User: The target is rhizopine catabolism protein MocC, from Pseudomonadota: MAQRWASRINHVHCKDVRADVLADVKNRKTSFLDAVLSGVFTVPGDGCVDYPPIMRLLKAQDYHGWLVVEAEQDPAIAHPLTYARLGYNNLSRLARDAGLI

The starting design is a 74-residue minibinder: SPPRVRILVVIVLPFRGRPPVRLPFQPESMSEDPAPRERRFRSMVRALVEEGGMPEDEARRLIAEIFPLMRSLQ

Where do they meet?

Reply: The binder's first strand pairs with a target strand through backbone hydrogen bonds to Gly65, Leu67 and Val69. Its side chains reach target residues including Trp66, Val68 and Tyr88, while its second helix rests against target Pro80 and Leu81. All structures and binding outcomes here are computed, not measured. Each design is compared with the baseline, the best one so far.

User: Tell me whether the design with glutamate in place of Leu8 gains or loses affinity.

Reply: It gains a great deal of predicted affinity and becomes the baseline. This first-strand position keeps its backbone bonds and its contact with target Trp66, but leaves target Val68. Elsewhere, binder Ile66 gains a backbone hydrogen bond to target His79. These small changes do not readily explain so large a gain.

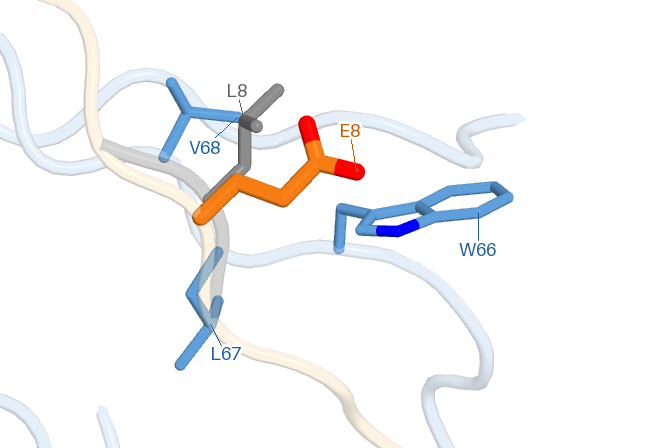
Glutamate (orange) in place of Leu8 (gray), with target Trp66, Leu67 and Val68 in blue. Dashes in these pictures mark polar contacts in a single prediction; some don't hold up in repeat predictions, and the text doesn't count them.

User: Is binding diminished with lysine in place of both Phe15 and Arg16, tyrosine in place of Phe25 and methionine in place of Glu28?

Reply: Yes, predicted binding is greatly diminished. In the loops, Lys16 lacks arginine's salt bridge to target Asp34, Lys15 still only grazes target Leu33, and Met28 loses a faint contact with target Tyr88. Second-strand Tyr25 keeps phenylalanine's contacts, but the binder's backbone bonds to target His79 disappear. The lost salt bridge may matter, though no mutation is isolated.

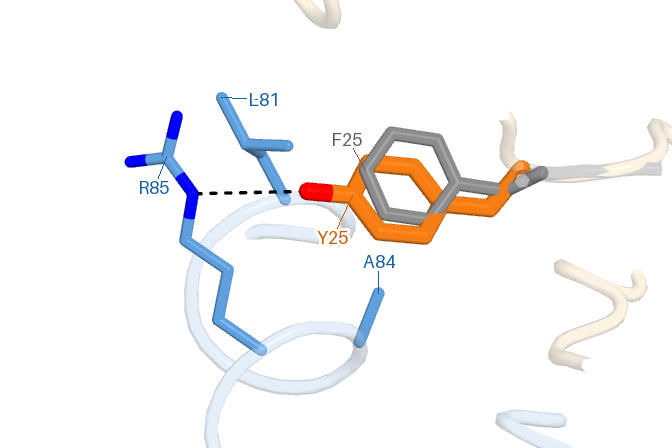
Tyrosine in place of Phe25, with target Leu81, Ala84 and Arg85.

User: Will glutamate in place of Leu13 let the binder engage the target more strongly?

Reply: No, it is predicted to engage far less strongly. Leucine, at the end of the first strand, lies against target Pro75. A charge may suit that nonpolar ring poorly, but the new design cannot be placed reliably, so its contacts are unknown.

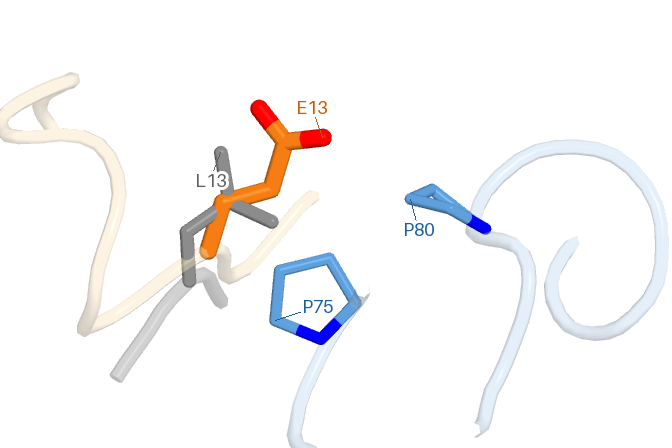
Glutamate in place of Leu13, with target Pro75 and Pro80.

User: Up, down, or flat: binding with isoleucine in place of Val10?

Reply: Down, in the prediction. Either first-strand residue touches target Val68 and pairs with target Val69, so the extra carbon finds no new partner. Binder Ile66 also loses its bond to target His79, which may contribute.

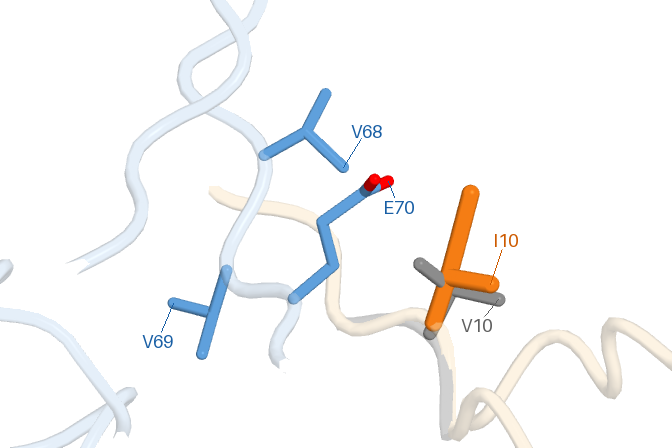
Isoleucine in place of Val10, with target Val68, Val69 and Glu70.

User: Does alanine in place of Ile11 gain or lose affinity?

Reply: It loses a lot of predicted affinity. Isoleucine reaches from the first strand to target Pro80, which alanine scarcely touches. New contacts nearby, including a backbone bond from binder Val12 to target Gln73, do not compensate, suggesting that alanine is too small here.

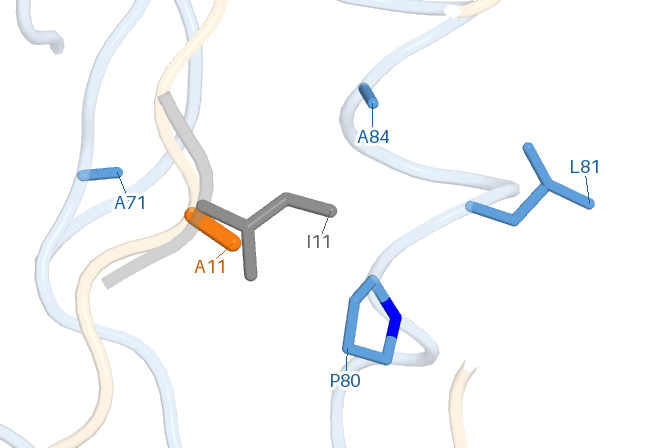
Alanine in place of Ile11, with target Ala71, Pro80, Leu81 and Ala84.

User: Is binding diminished with isoleucine in place of Leu13, alanine in place of Arg22, tyrosine in place of Phe25 and phenylalanine in place of Pro27?

Reply: No, predicted binding is about the same, and the baseline stays. Loop residue Phe27 keeps proline's contact with target Tyr88 and adds target Leu81, Ala84 and Arg85. However, Ala22 gives up the second strand's salt bridge to target Glu70, Ile13 only brushes target Pro75, and Tyr25 leaves target Ala84. Gains and losses may cancel.

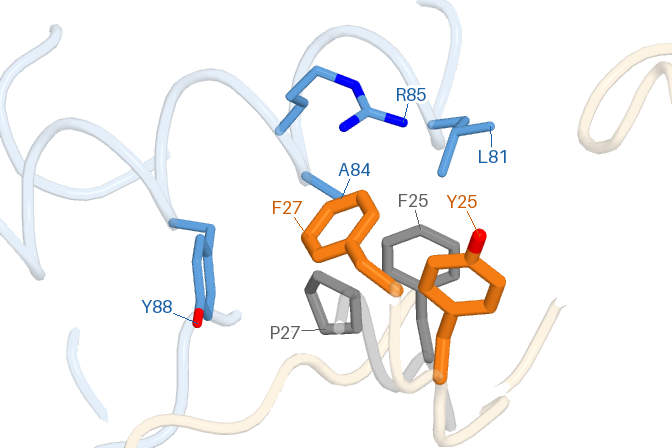
Phenylalanine in place of Pro27 and tyrosine in place of Phe25, with target Leu81, Ala84, Arg85 and Tyr88.

User: Will methionine in place of Ile66 make the binder engage more strongly?

Reply: No, much less strongly, as modelled. This second-helix position still meets target Pro80 but loses its backbone bond to target His79. Binder Pro68 replaces Phe67 against target Leu81, so the unbranched side chain may seat the helix differently.

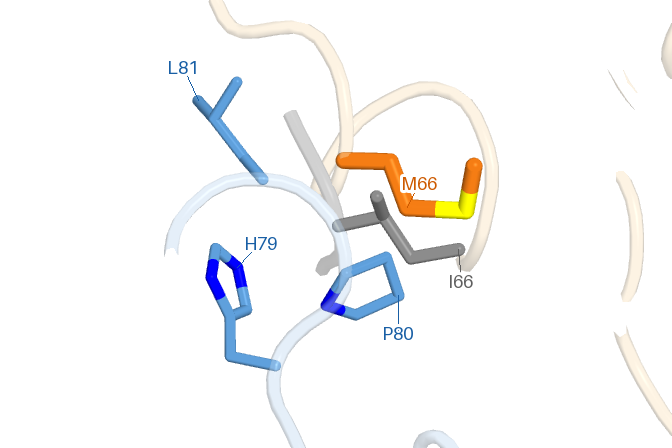
Methionine in place of Ile66, with target His79, Pro80 and Leu81.

User: Up, down, or flat: binding with phenylalanine in place of Leu62?

Reply: Predicted binding goes down. Both side chains reach target Pro75 from the second helix, but binder Glu65 and Ile66 lose their backbone bonds to target His79, and binder Pro27 leaves target Tyr88. The ring may be too bulky for the helix to sit as before.

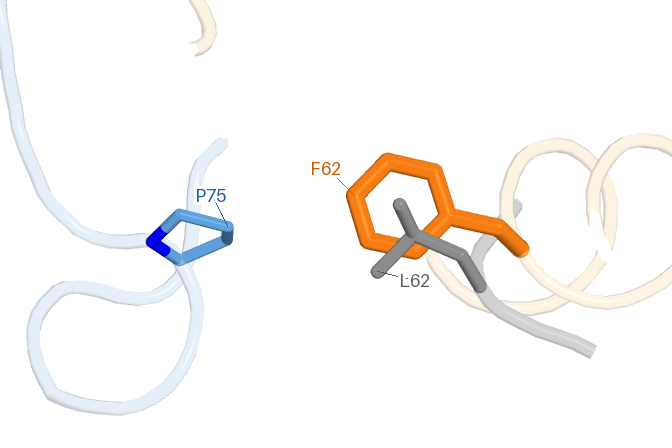
Phenylalanine in place of Leu62, with target Pro75.

User: Tell me whether proline in place of Val12 gains or loses affinity.

Reply: Computed affinity falls sharply. Valine's contact with target Glu72 gives way to glancing ones, the binder shifts, and its Leu13 and Pro14 lose earlier partners. Proline restricts the backbone and lacks an amide hydrogen, which probably suits this strand poorly.

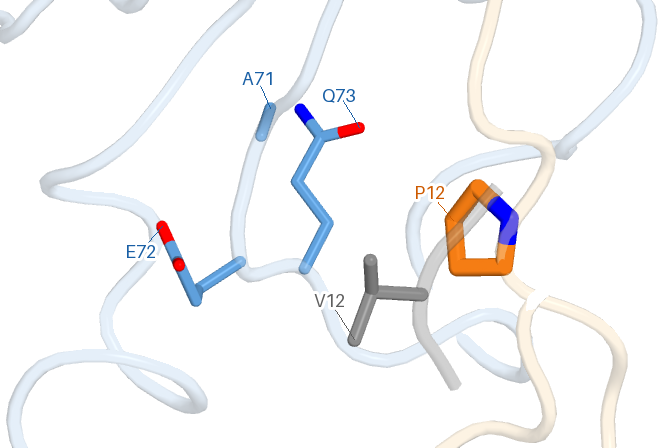
Proline in place of Val12, with target Ala71, Glu72 and Gln73.

User: Is binding diminished with isoleucine in place of Val10, arginine in place of Pro24 and methionine in place of both Ile66 and Leu73?

Reply: No, predicted binding is enhanced, and all four mutations join Glu8 in the baseline. Ile10 extends the backbone pairing to target Ala71. Met66 loses the backbone bond to target His79 but adds target Leu81 to its Pro80 contact. Near the binder's end, Met73 lies against target Tyr88 and forms a backbone hydrogen bond to it, where leucine had no lasting contact. Position 24, on the second strand, has no stable partner before or after.

Ile10 and Met66 each hurt alone, so their effects appear to depend on context, and no single mutation can take the credit.

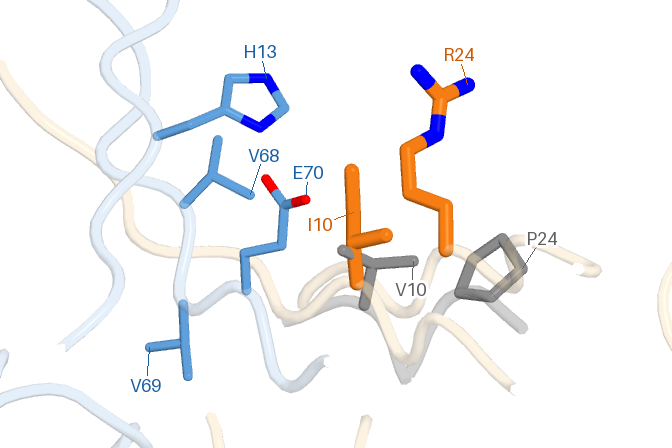
Isoleucine in place of Val10 and arginine in place of Pro24, with target His13, Val68, Val69 and Glu70.

User: Will serine in place of Arg4 let the binder engage more strongly?

Reply: No, the expected binding is far weaker. At the start of the first strand, serine keeps arginine's contacts with target His64 and Gly65 and even adds a hydrogen bond to the histidine. The cost may lie elsewhere: binder Gln26 and Pro27 leave target Trp66, and binder Pro14 leaves target Leu37.

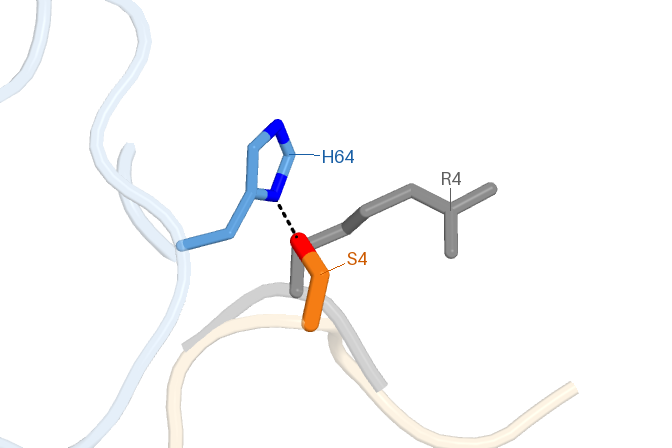
Serine in place of Arg4, with target His64.

User: Up, down, or flat: binding with methionine in place of Leu69?

Reply: Far down, as computed. Methionine keeps this second-helix position on target Leu81 and adds target Arg85. Yet binder Leu62 leaves target Pro80 and binder Glu65 loses its hydrogen bond to target His79, so the longer reach may come at the expense of the rest of the helix.

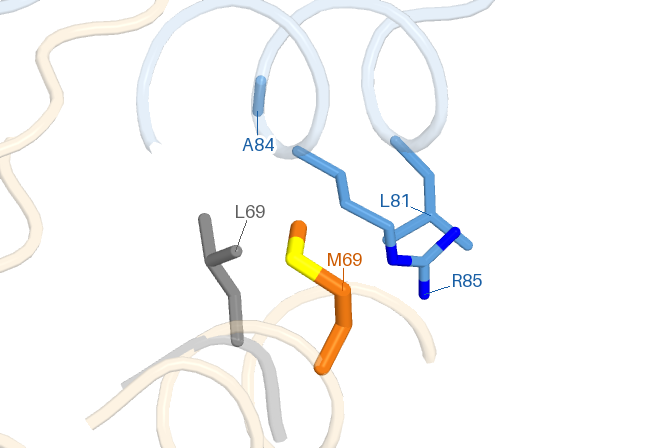
Methionine in place of Leu69, with target Leu81, Ala84 and Arg85.

User: Does valine in place of Ile11 gain or lose affinity?

Reply: It gains predicted affinity and is carried into the baseline. In this background isoleucine only skims target Ala71, Pro80 and Ala84, and valine skims the first two, while binder Leu69 loosens from target Leu81. The contacts do not explain the gain. Unlike alanine, valine keeps the branching that favors strands, which may be why it tolerates being smaller.

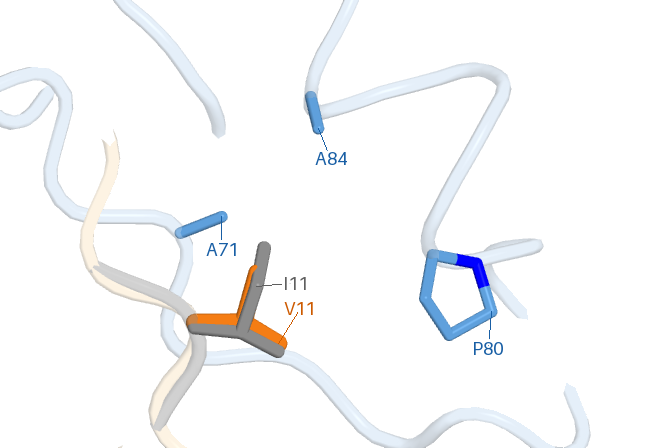
Valine in place of Ile11, with target Ala71, Pro80 and Ala84.

User: Is binding diminished with leucine in place of Arg4, valine in place of Ile7, lysine in place of Ile10 and phenylalanine in place of Leu69?

Reply: Yes, heavily, in the prediction. First-strand Ile7 reaches target Leu67, Tyr88, Leu91 and Ser92, whereas valine retains only Tyr88. Lys10 trades target Val68 for a hydrogen bond to target His13 and a salt bridge to target Glu70, while binder Arg22 loses its own bridge there. Leu4 keeps its backbone bond, and Phe69 settles against target Leu81. Poorer nonpolar packing is a plausible cause, but the mutations cannot be separated.

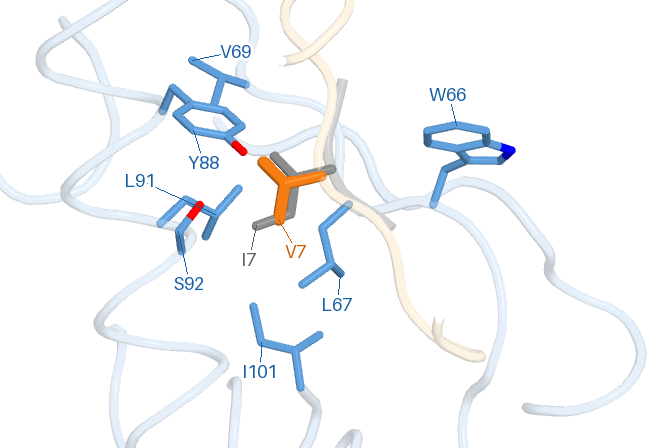
Valine in place of Ile7, with target residues including Leu67, Tyr88, Leu91 and Ser92.

User: Will threonine in place of Pro2 make the binder engage more strongly?

Reply: No, modelled binding is much weaker. Neither loop residue holds a contact with the target, yet binder Ile7 leaves target Leu67, Ile10 loses its bond to target Ala71, and Pro14 leaves target Leu37. Proline's rigidity might steady the adjoining strand indirectly.

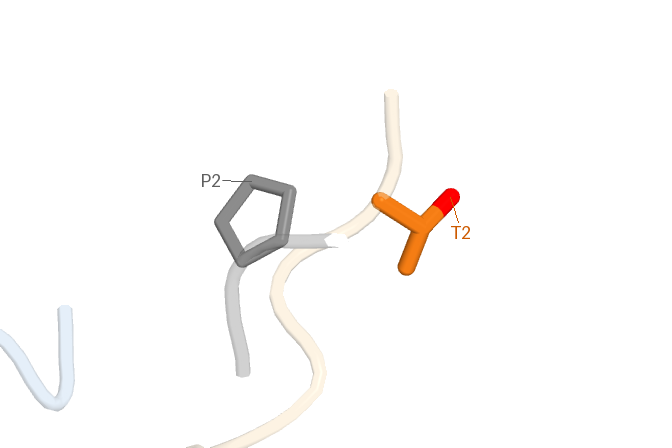
Threonine in place of Pro2, with the old binder laid onto the new pose and no target residue near enough to draw.

User: Up, down, or flat: binding with tyrosine in place of Pro3?

Reply: Flat, by prediction, so the baseline stays. This loop proline has no lasting target contact, and tyrosine merely grazes target His64, apparently too little to matter.

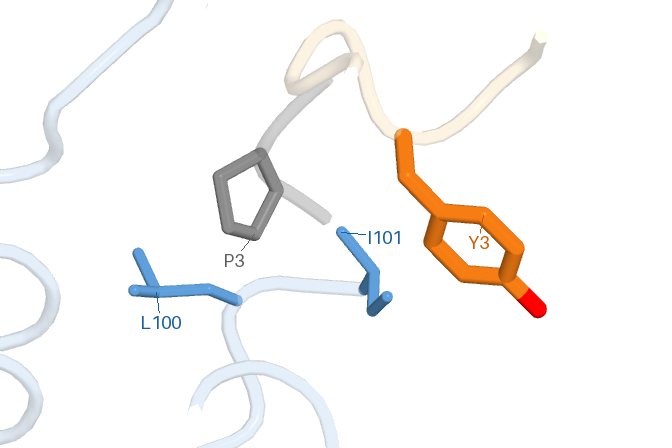
Tyrosine in place of Pro3, with target Leu100 and Ile101 and the old binder laid onto the new pose.

User: Tell me whether tyrosine in place of Leu62 gains or loses affinity.

Reply: It loses a great deal of predicted affinity. Leucine rests on target Pro80 in this baseline, while tyrosine only brushes target Pro75. Other binder residues gain contacts along the target helix but lose some with target Trp66 and Leu67. As with phenylalanine, an aromatic ring seems to fit poorly here.

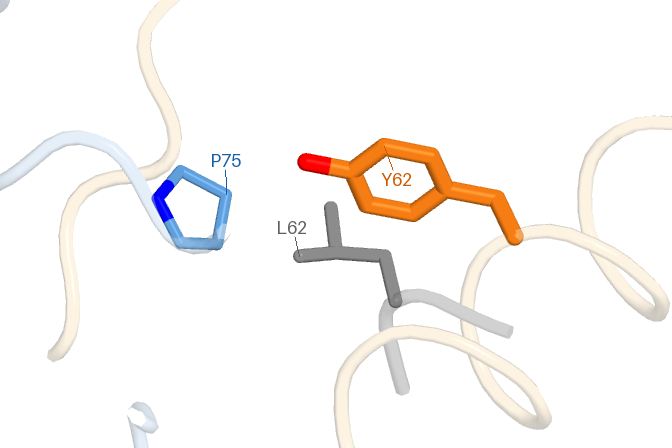
Tyrosine in place of Leu62, with target Pro75 and the old binder laid onto the new pose.

User: Is binding diminished with aspartate in place of Glu8?

Reply: Yes, computed binding is greatly diminished. Aspartate keeps the backbone pairing and the contacts with target Trp66 and Val68, though binder Ile7 leaves target Leu67. The contacts explain little. Since leucine also does far worse than glutamate, length and charge may both matter, and aspartate generally suits strands less well.

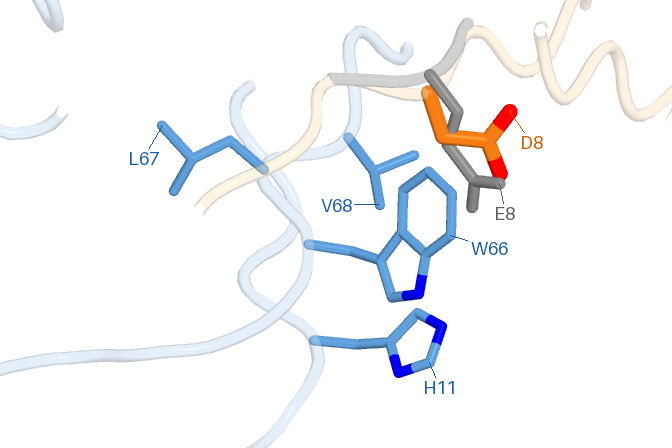
Aspartate in place of Glu8, with target His11, Trp66, Leu67 and Val68.

User: Which design comes out best overall?

Reply: The one carrying Glu8, Ile10, Val11, Arg24, Met66 and Met73, with a confidently modelled interface and far better predicted binding than the start: SPPRVRIEVIVVLPFRGRPPVRLRFQPESMSEDPAPRERRFRSMVRALVEEGGMPEDEARRLIAEMFPLMRSMQ

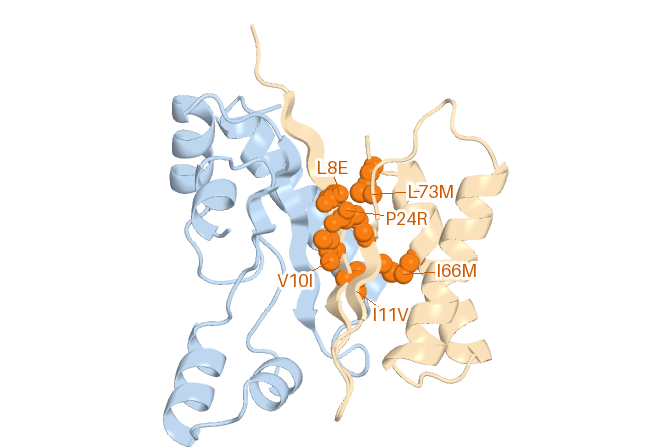
The final complex, with the target pale blue, the binder pale orange and the side chains that differ from the start as orange spheres.

User: What does this target want from a binder?

Reply: The predictions favor a strand paired with the target backbone from Gly65 to Ala71. Nonpolar binder residues Val5, Ile7, Val9 and Ile10 cover target Leu67, Val68 and Tyr88, with Leu13 on target Pro75. The clearest single preferences are glutamate at binder position 8 and small, branched valine at 11.

Around that strand, the favored design keeps salt bridges from Arg16 to target Asp34 and from Arg22 to target Glu70. Its Leu62 and Met66 cover the target's Pro80 and Leu81 patch, and Met73 meets target Tyr88, though Ile10, Arg24, Met66 and Met73 are supported only as a set.

In the binder, the predictions argue against aspartate at 8, alanine at 11, proline at 12, glutamate at 13 and aromatic rings at 62. They also favor keeping Pro2, Arg4 and Leu69, whose tested replacements fare badly even when they add local contacts.